Binder design against an immunoglobulin domain-containing protein from Eutheria

Target, an immunoglobulin domain-containing protein from Eutheria (the sequence may be one domain of it): QHFLFLLKFVYMLLSCSTMWGPKVISGPEGSSLTVPCHYDPGWETYYKWWCQGADWGSCKILVKTTGTEQEVKKGRVSIRDNHTEHIFTITIKKLREDDEDFYWCGIERFLTDLGVQVKVSL

Starting design, a 91-residue minibinder: SKEAQIELLREEIDFLERMQKYMERKKQRKDKEFAQERAEYGDPPDDDQAYEIQQAIQRVADNMNKEYEEKASPIELMIQMLRQEIAALQQ

Computed backbone of the complex, before any changes:
């Protein structure tokens, strides 16, 4: 009986990820690249983020939404959420060779964030 | 034995209490972060757009508080039930 309570508790702490996006996305140097990141209903008023680096724990967040559908720009990178379609879109303008990397798009939650890895290739 | 059973229950309580404290500390840290994020848009806010963003940040904070409360309540209940079981085994 106690074992079942602990298993239920551990299950409640583990999240089931319901995000998806392209595994690999590419574009020519100098172009604008758009990355769609899809999520299930229920996460509309949560922060969405875009993080550069292959390692989830040490990637660098480049842009983060404010809980609104207003676009947030930092340099050549922008992020915009669409609450109706359940898609947030990252745009990388004037694509450069050093933009080639692994990235994560994600949703900030209280315990474990949701996330999916995206390879940006040129 | 009863002593072995009580010790196992105490170990479960210790784990749950450490989780509870982790969650409380994280909530306090997140509350501070949300306050700082709102302050970046002024106090009072400079225009209608800044005000709207502050309100959106507050809604995000409210959603995270709701997540915290939804996960904290079962932990507290489980601790309470385990303490009651220990008391029953003791007399």
């Amino acid at each position: 009986q106690h074992f079942l309570f602990l298993l239920k508790f551990v299950y409640m702490l583990l999240s089931c990820s319901t995000m998806w996006g392209p595994k690999v996305i590419s574009g020519p140097e100098g172009s604008s690249l758009t990355v769609p990141c899809h999520y299930d209903p229920g996460w509309e008023t949560y922060y969405k983020w875009w993080c550069q680096g292959a390692d989830w724990g040490s990637c660098k967040i480049l842009v983060k939404t404010t809980g609104t559908e207003q676009e947030v720009k930092k340099g050549r990178v922008s992020i915009r959420d669409n609450h109706t379609e359940h898609i947030f879109t990252i745009t990388i303008k004037k694509l450069r060779e050093d933009d080639e990397d692994f990235y994560w798009c994600g949703i900030e939650r209280f315990l474990t964030d949701l996330g999916v890895q995206v390879k940006v290739s040129l | 034995s009863k002593e072995a059973q009580i010790e196992l229950l105490r170990e479960e309580i210790d784990f749950l209490e450490r989780m509870q404290k982790y969650m409380e500390r994280k909530k306090q840290r997140k509350d501070k972060e949300f306050a700082q994020e709102r302050a970046e848009y002024g106090d009072p806010p400079d225009d209608d757009q800044a005000y709207e963003i502050q309100q959106a940040i507050q809604r995000v904070a409210d959603n995270m508080n709701k997540e915290y409360e939804e996960k904290a309540s079962p932990i507290e209940l489980m601790i309470q039930m385990l303490r009651q079981e220990i008391a029953a085994l003791q007399q």

The structures and binding effects reported here are plausible, but all of them were computed and none was measured.

1. The first step tried the swap K26D on the starting design, which was the first incumbent (the best design so far). With K26D in place, the target was predicted to be engaged far worse than by the incumbent. Lys26 sat on the binder's first helix, where its side chain hydrogen-bonded to the backbone of target Phe110 and Leu111 and lay against the Phe110 ring. The model of the variant settled on no reliable placement. Asp is shorter than Lys and carries the opposite charge, so it probably could not replace those contacts. Lys26 was kept.

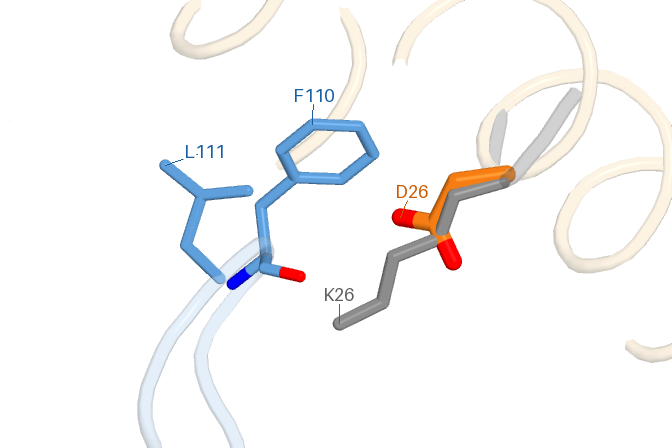
Close-up of K26D laid onto the earlier design's pose, with the old side chain in gray, the new one in orange and target residues Phe110 and Leu111 in blue. In every panel, a dashed line is a polar contact in that particular model; a bond that most other predictions lack is treated as absent in the text.

2. The second step made one swap on helix 2, I57V. A binder carrying I57V was expected to form its complex with the target far less readily than the incumbent. Ile57 had made only marginal contact with target Tyr47 and Thr66, and the variant gave no dependable pose to compare. Val is slightly smaller than Ile and just as greasy, so the contacts do not explain so large a predicted loss. Ile57 stayed.

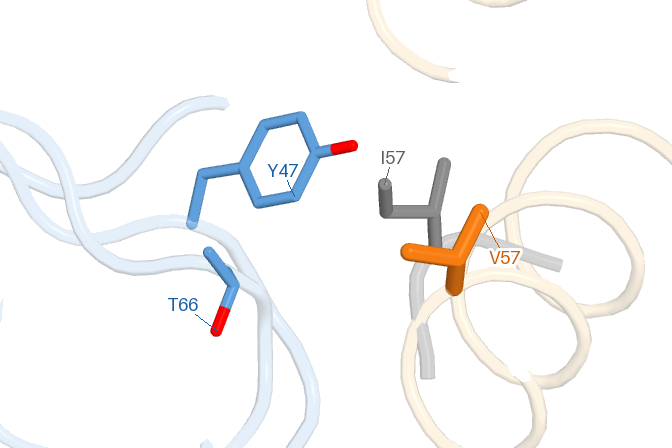
Close-up of I57V laid onto the earlier design's pose, with target residues Tyr47 and Thr66.

3. The third step combined K26R + K27L + I57V. What happened to predicted binding with these three swaps was that it went down, by a large margin. Lys26 held the backbone of target Phe110 and Leu111, its neighbor Lys27 lay against Phe110, and Ile57 touched Tyr47 and Thr66 lightly. No trustworthy pose emerged for the variant. I57V alone had already carried a large predicted penalty, which may account for the result, so the step said little about K26R or K27L. None of the three was carried forward.

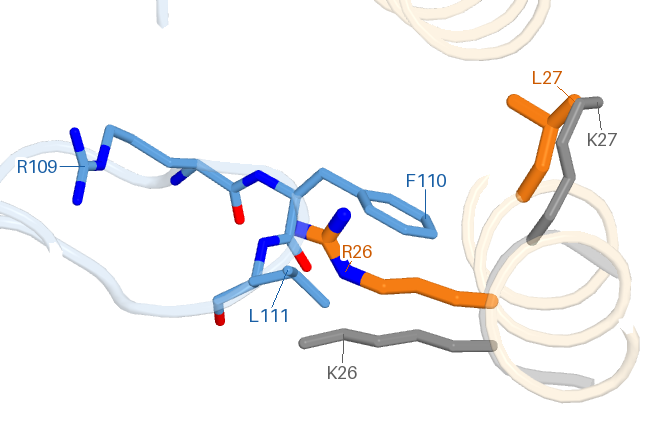
Close-up of K26R and K27L laid onto the earlier design's pose, with target residues Arg109, Phe110 and Leu111.

4. The fourth step combined F34K + E67I + L82F. In the predictions this variant behaved as a badly compromised binder. Phe34, on helix 1, had packed against target Tyr47. Glu67, on helix 2, had hydrogen-bonded through its side chain to the backbone of Phe110 and rested on that ring. Leu82 had no steady target contact. The modelled complex was too uncertain to show what replaced them. F34K gave up an aromatic ring and E67I a polar group, and either loss may have hurt, but the swaps were not separated. The incumbent remained the starting design.

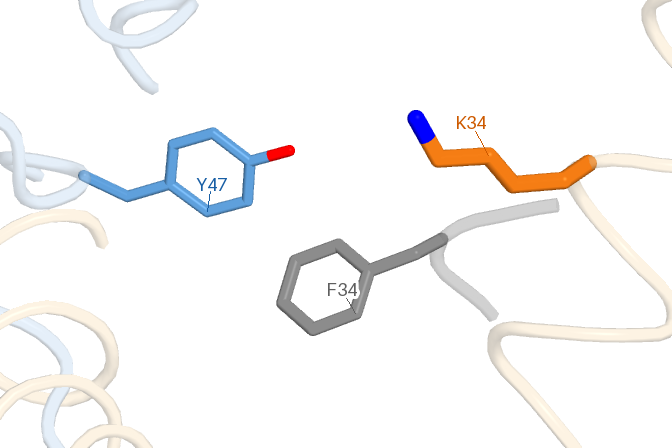
Close-up of F34K laid onto the earlier design's pose, with target residue Tyr47.

5. The fifth step combined E12D + K26R + I75T. Once these swaps were introduced, the predicted interaction between binder and target strengthened plainly. Arg26 kept the hydrogen bonds Lys26 had made to the backbone of target Phe110 and Leu111, and added packing on Leu111. Asp12, replacing a Glu without steady contact, hydrogen-bonded to His2 and packed on Leu6. Thr75 only grazed Phe9 and Leu13. Elsewhere, binder Tyr22 reached Leu111 and Glu37 formed a salt bridge with Lys64, while Gln49 lost its hydrogen bond to Gln70 and Glu33 came near the like-charged Glu108. Arg, like Lys, is long and positive, which probably let it keep the earlier role, but the gain belongs to the three swaps together. All three were carried forward.

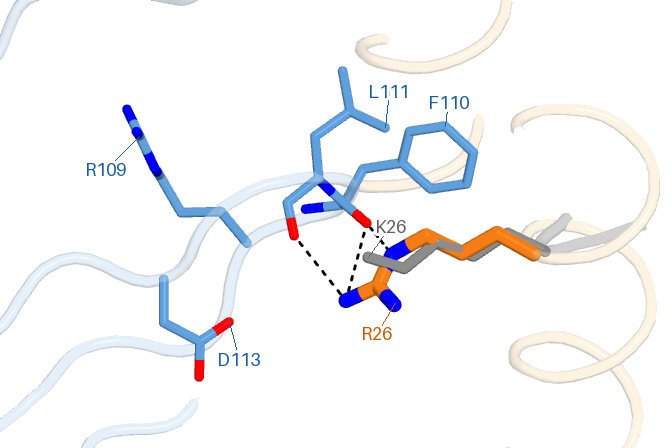
Close-up of K26R, with target residues Arg109, Phe110, Leu111 and Asp113.

6. The sixth step made the single swap M19F on helix 1. With M19F in place, the target was predicted to be engaged better than by the incumbent. Met19 had no steady target contact, whereas Phe19 packed against Leu13 on a target helix. Binder Phe15 also came to rest on Leu6, although Tyr22 lost its contact with Leu111. The likely reason is that a bulky aromatic side chain offered Leu13 a greasy surface that Met19 had not supplied. M19F joined the incumbent, alongside E12D, K26R and I75T.

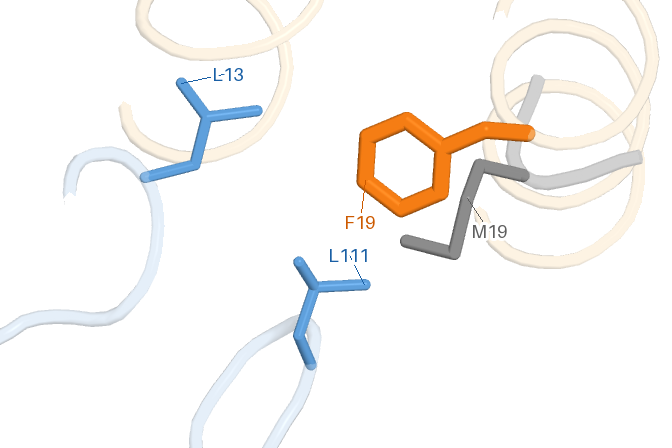
Close-up of M19F, with target residues Leu13 and Leu111.

7. The seventh step combined D12E + K30Y + M64Y. A binder with these swaps was expected to form its complex far less readily than the incumbent. Glu12 still packed on target Leu6 but lost the hydrogen bond to His2 that Asp12 had made. Tyr30 packed on Phe110 in place of Lys30's salt bridge with Glu108. Tyr64 rested on Tyr46, Arg109 and Phe110 and hydrogen-bonded to the backbone of Glu108. Phe15 lost its packing on Leu6 and Val10. Losing a positive charge opposite Glu108 is one plausible cause, though the swaps were tested only together. All three were dropped.

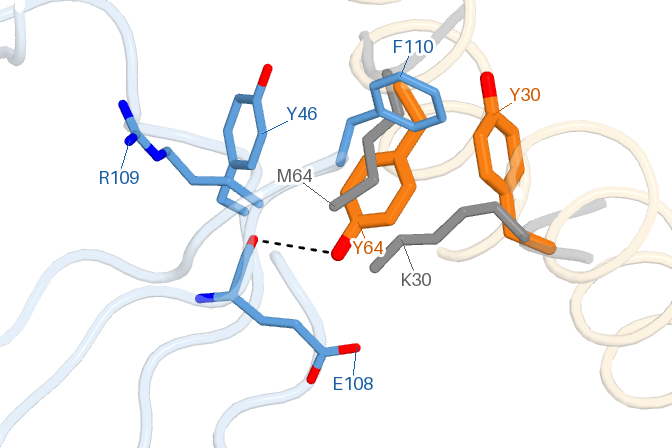
Close-up of M64Y and K30Y, with target residues Tyr46, Glu108, Arg109 and Phe110.

8. The eighth step combined E11G + Q49E + M78Q. What happened to predicted binding here was that it stayed about where it was. Position 11 had no steady target contact before or after. Position 49, on helix 2, made only slight contact with target Gln70 in both forms, and position 78 packed on Phe5 and Phe9 as either Met or Gln. With the local contacts preserved, an outcome close to level was unsurprising. The incumbent was retained without these swaps.

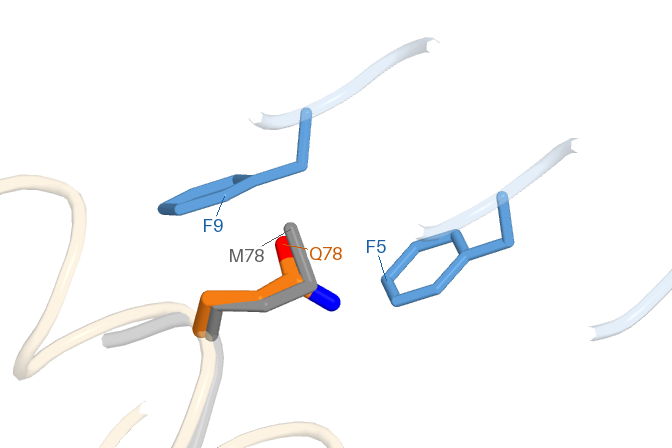
Close-up of M78Q, with target residues Phe5 and Phe9.

9. The ninth step tested Q49E alone. In the predictions the variant behaved as a binder roughly equivalent to the incumbent. Gln49 had only brushed target Gln70, while Glu49 hydrogen-bonded to it, and binder Phe19 additionally packed on Leu111. Both Gln and Glu are polar and similar in size, which may be why either was accepted here. The extra contacts brought no clear predicted benefit, and Gln49 stayed.

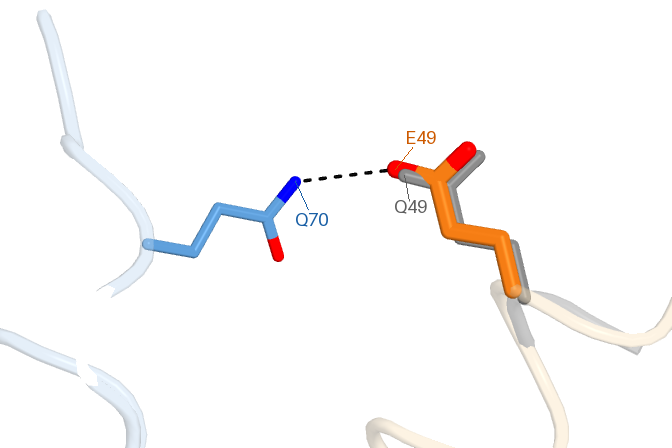
Close-up of Q49E, with target residue Gln70.

10. The tenth step combined K27M + F34M + Y68H. Once these swaps were introduced, the predicted interaction between binder and target weakened severely. Lys27 on helix 1 and Tyr68 on helix 2 had both packed on target Phe110, and Phe34 had packed on Tyr47. The variant's placement could not be trusted, so its new contacts are unknown. Two of the swaps removed larger aromatic side chains from target aromatic residues, a plausible cost, but the shares of the three cannot be told apart. The incumbent was unchanged.

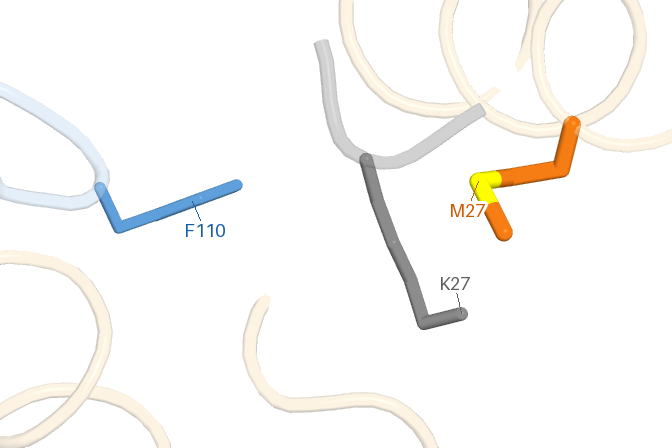
Close-up of K27M laid onto the earlier design's pose, with target residue Phe110.

11. The eleventh step tested M78Q alone. With M78Q in place, the target was predicted to be engaged about as well as by the incumbent. Met78, on helix 2, had packed on target Phe5 and Phe9. Gln78 held no steady contact, and nearby Pro74 also lost its packing on Phe9. Gln is more polar than Met and probably suits these rings less, yet the lost contacts cost little in the prediction. Met78 was kept.

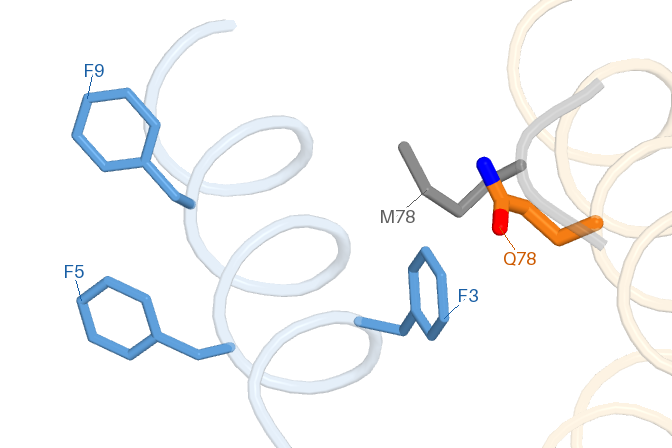
Close-up of M78Q, with target residues Phe3, Phe5 and Phe9.

12. The twelfth step combined L16F + E67L + P74F. A binder with these swaps was expected to form its complex far less readily than the incumbent. Leu16 had packed on target Leu6 and Phe9, and Pro74 on Phe9. Glu67 had packed on Tyr46 and Phe110 while hydrogen-bonding to the backbone of Phe110. The model offered no settled arrangement for the variant. Leu cannot make the hydrogen bond of Glu67, and the two added Phe rings may have been too large for their places, but no single swap can be blamed. All three were set aside.

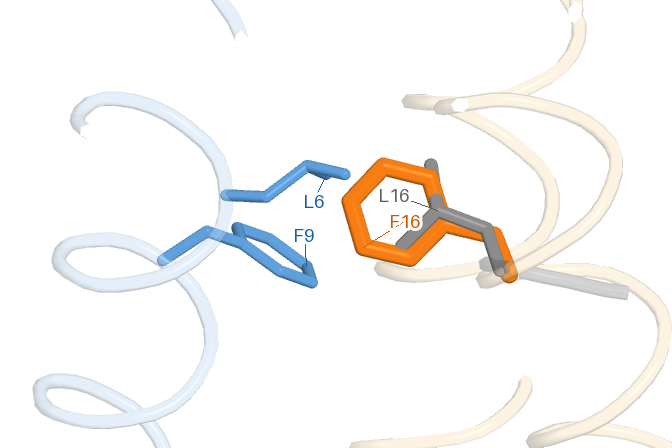
Close-up of L16F laid onto the earlier design's pose, with target residues Leu6 and Phe9.

13. The thirteenth step combined R26I + N63Y + K71W. What happened to predicted binding was that it went down, and steeply. Ile26 still packed on target Phe110 but lost Arg26's hydrogen bonds to the backbone of Phe110 and Leu111. Tyr63 kept a hydrogen bond to the Thr45 side chain but lost the one to its backbone. Trp71 packed on Met12 and Leu111, where Lys71 had met Leu13 and Leu111. Asp12 also lost its packing on His2 and Leu6. Ile has no polar group to replace that of Arg, a likely contributor within a result the three swaps share. The incumbent stood.

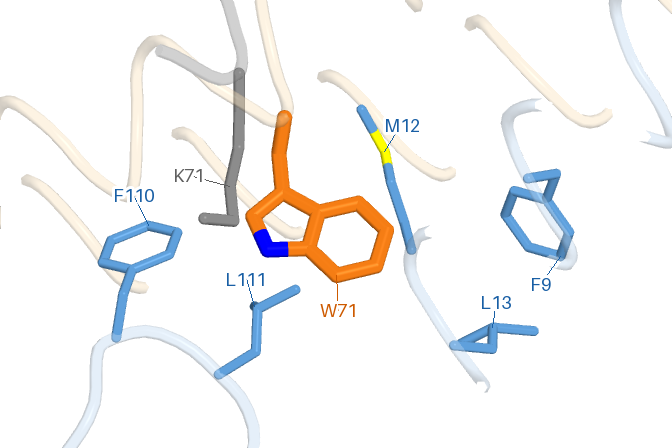
Close-up of K71W, with target residues Phe9, Met12, Leu13, Phe110 and Leu111.

14. The fourteenth step combined L9F + F19M + N63L, with F19M restoring the starting residue. In the predictions the variant behaved as a severely compromised binder. Leu9 had packed on target His2 and Phe19 on Leu13, while Asn63 had hydrogen-bonded to both the side chain and backbone of Thr45 and packed on Tyr46. No pose was firm enough to show the new contacts. Leu63 could not make Asn63's side-chain hydrogen bonds, which may have mattered, though the other swaps were present too. Phe19 and its partners were retained.

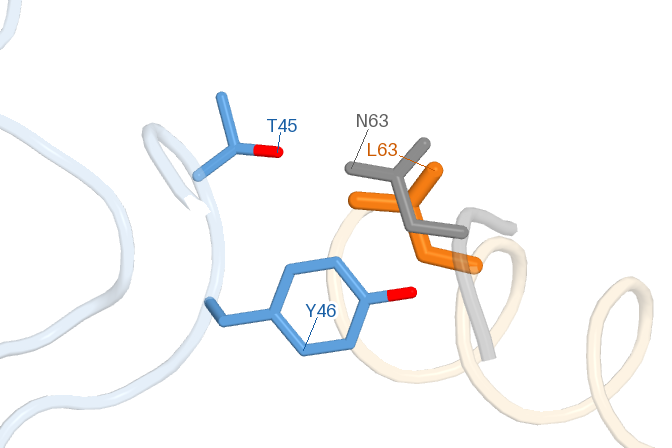
Close-up of N63L, with target residues Thr45 and Tyr46.

15. The fifteenth step made the single swap M64T on helix 2. Once M64T was introduced, the predicted interaction between binder and target weakened plainly. Met64 had packed on target Glu108, Arg109 and Phe110, but Thr64 reached only Phe110. Glu67 gained packing on Arg109, and Pro74 lost its contact with Phe9. Thr is shorter than Met, which probably explains the reduced coverage of this loop. Met64 stayed.

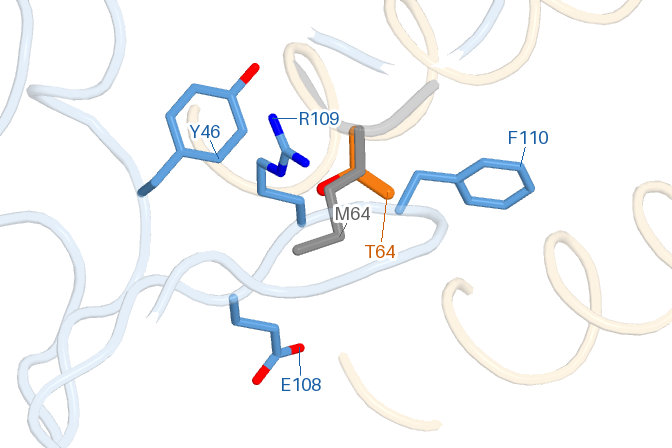
Close-up of M64T, with target residues Tyr46, Glu108, Arg109 and Phe110.

16. The sixteenth step combined L16W + V60T + E67D. With these swaps in place, the target was predicted to be engaged far worse than by the incumbent. Leu16 had packed on target Leu6 and Phe9, Val60 on Tyr46 and Tyr47, and Glu67 on Tyr46 and Phe110, with its hydrogen bond to the Phe110 backbone. The variant had no dependable pose. Asp keeps the charge of Glu but is shorter, so it may have fallen short of that backbone; the effect of each swap remains unresolved. None was adopted.

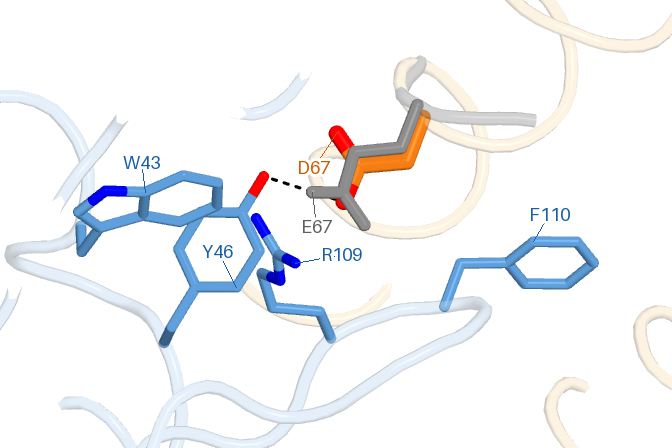
Close-up of E67D, with target residues Trp43, Tyr46, Arg109 and Phe110.

17. The seventeenth step made the single swap L8I, near the start of helix 1. A binder with L8I was expected to form its complex about as readily as the incumbent. Leu8 had scarcely met target His2, whereas Ile8 packed on it; Val60, on the other helix, lost its contact with Tyr46. Leu and Ile are equally greasy and alike in size, consistent with the small predicted effect. Leu8 was kept.

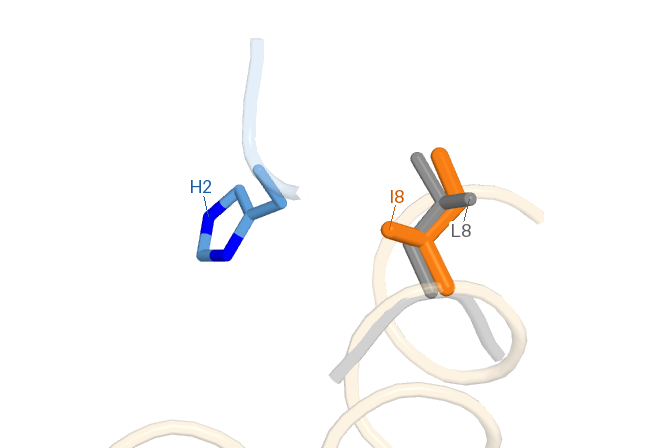
Close-up of L8I, with target residue His2.

18. The eighteenth step made the single swap F15V on helix 1. What happened to predicted binding was that it stayed about level. Phe15 had packed on target Leu6 and Val10, while the smaller Val15 held no steady contact. Asp12 lost its packing on His2, Leu16 lost Leu6, and Lys71 lost Leu13. Val's smaller size probably explains the local loss, but the contacts do not explain why the prediction barely moved. Phe15 stayed.

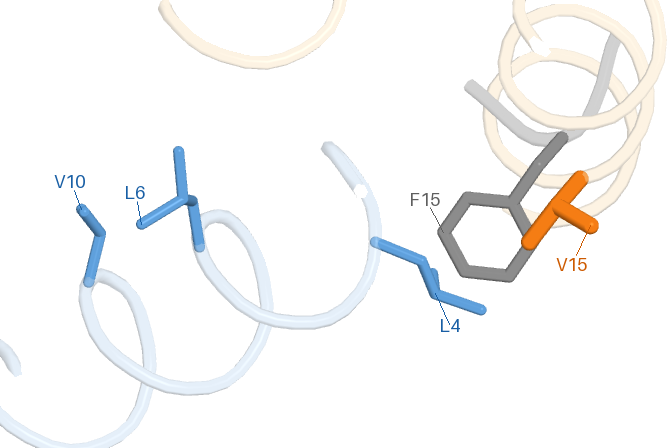
Close-up of F15V, with target residues Leu4, Leu6 and Val10.

The overall best design was therefore the incumbent from the sixth step, carrying E12D + M19F + K26R + I75T, and it was predicted to bind far better than the starting design.

Final design: SKEAQIELLREDIDFLERFQKYMERRKQRKDKEFAQERAEYGDPPDDDQAYEIQQAIQRVADNMNKEYEEKASPTELMIQMLRQEIAALQQ

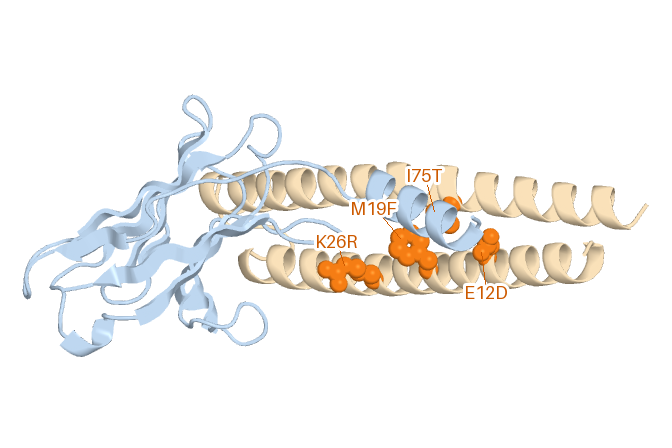
The whole final complex, with the target in pale blue, the binder in pale orange and the side chains that differ from the start shown as orange spheres.

What this target wants from a binder

The predictions favor two helices that hold the target loop from Glu108 to Leu111 while covering the greasy helix near the target's start. At binder position 26, they favor a long, positive side chain that hydrogen-bonds to the backbone of Phe110 and Leu111. Asp alone was heavily penalized there, and Ile failed in company. Whether Arg surpasses Lys was never isolated. Position 64 favors Met, whose reach covers Glu108, Arg109 and Phe110; Thr alone was worse, and Tyr failed within a combination.

Position 19 favors Phe against target Leu13, the clearest single improvement. Position 57 favors Ile, for reasons the contacts do not reveal.

Other preferences are less certain because they rest on combined swaps. They point to keeping Lys30 opposite Glu108, Phe34 against Tyr47, Asn63 hydrogen-bonded to Thr45, and Glu67 hydrogen-bonded to the backbone of Phe110. Leu16, facing Leu6 and Phe9, also looks best left alone, since Phe and Trp appeared there only in failing combinations.

Positions 8, 15, 49 and 78 tolerated the single swaps tried, even where contacts disappeared, so a visible contact does not always signal a large predicted contribution. The predictions advise against a negative charge at 26, a shortened side chain at 64, and replacing several contact residues at once.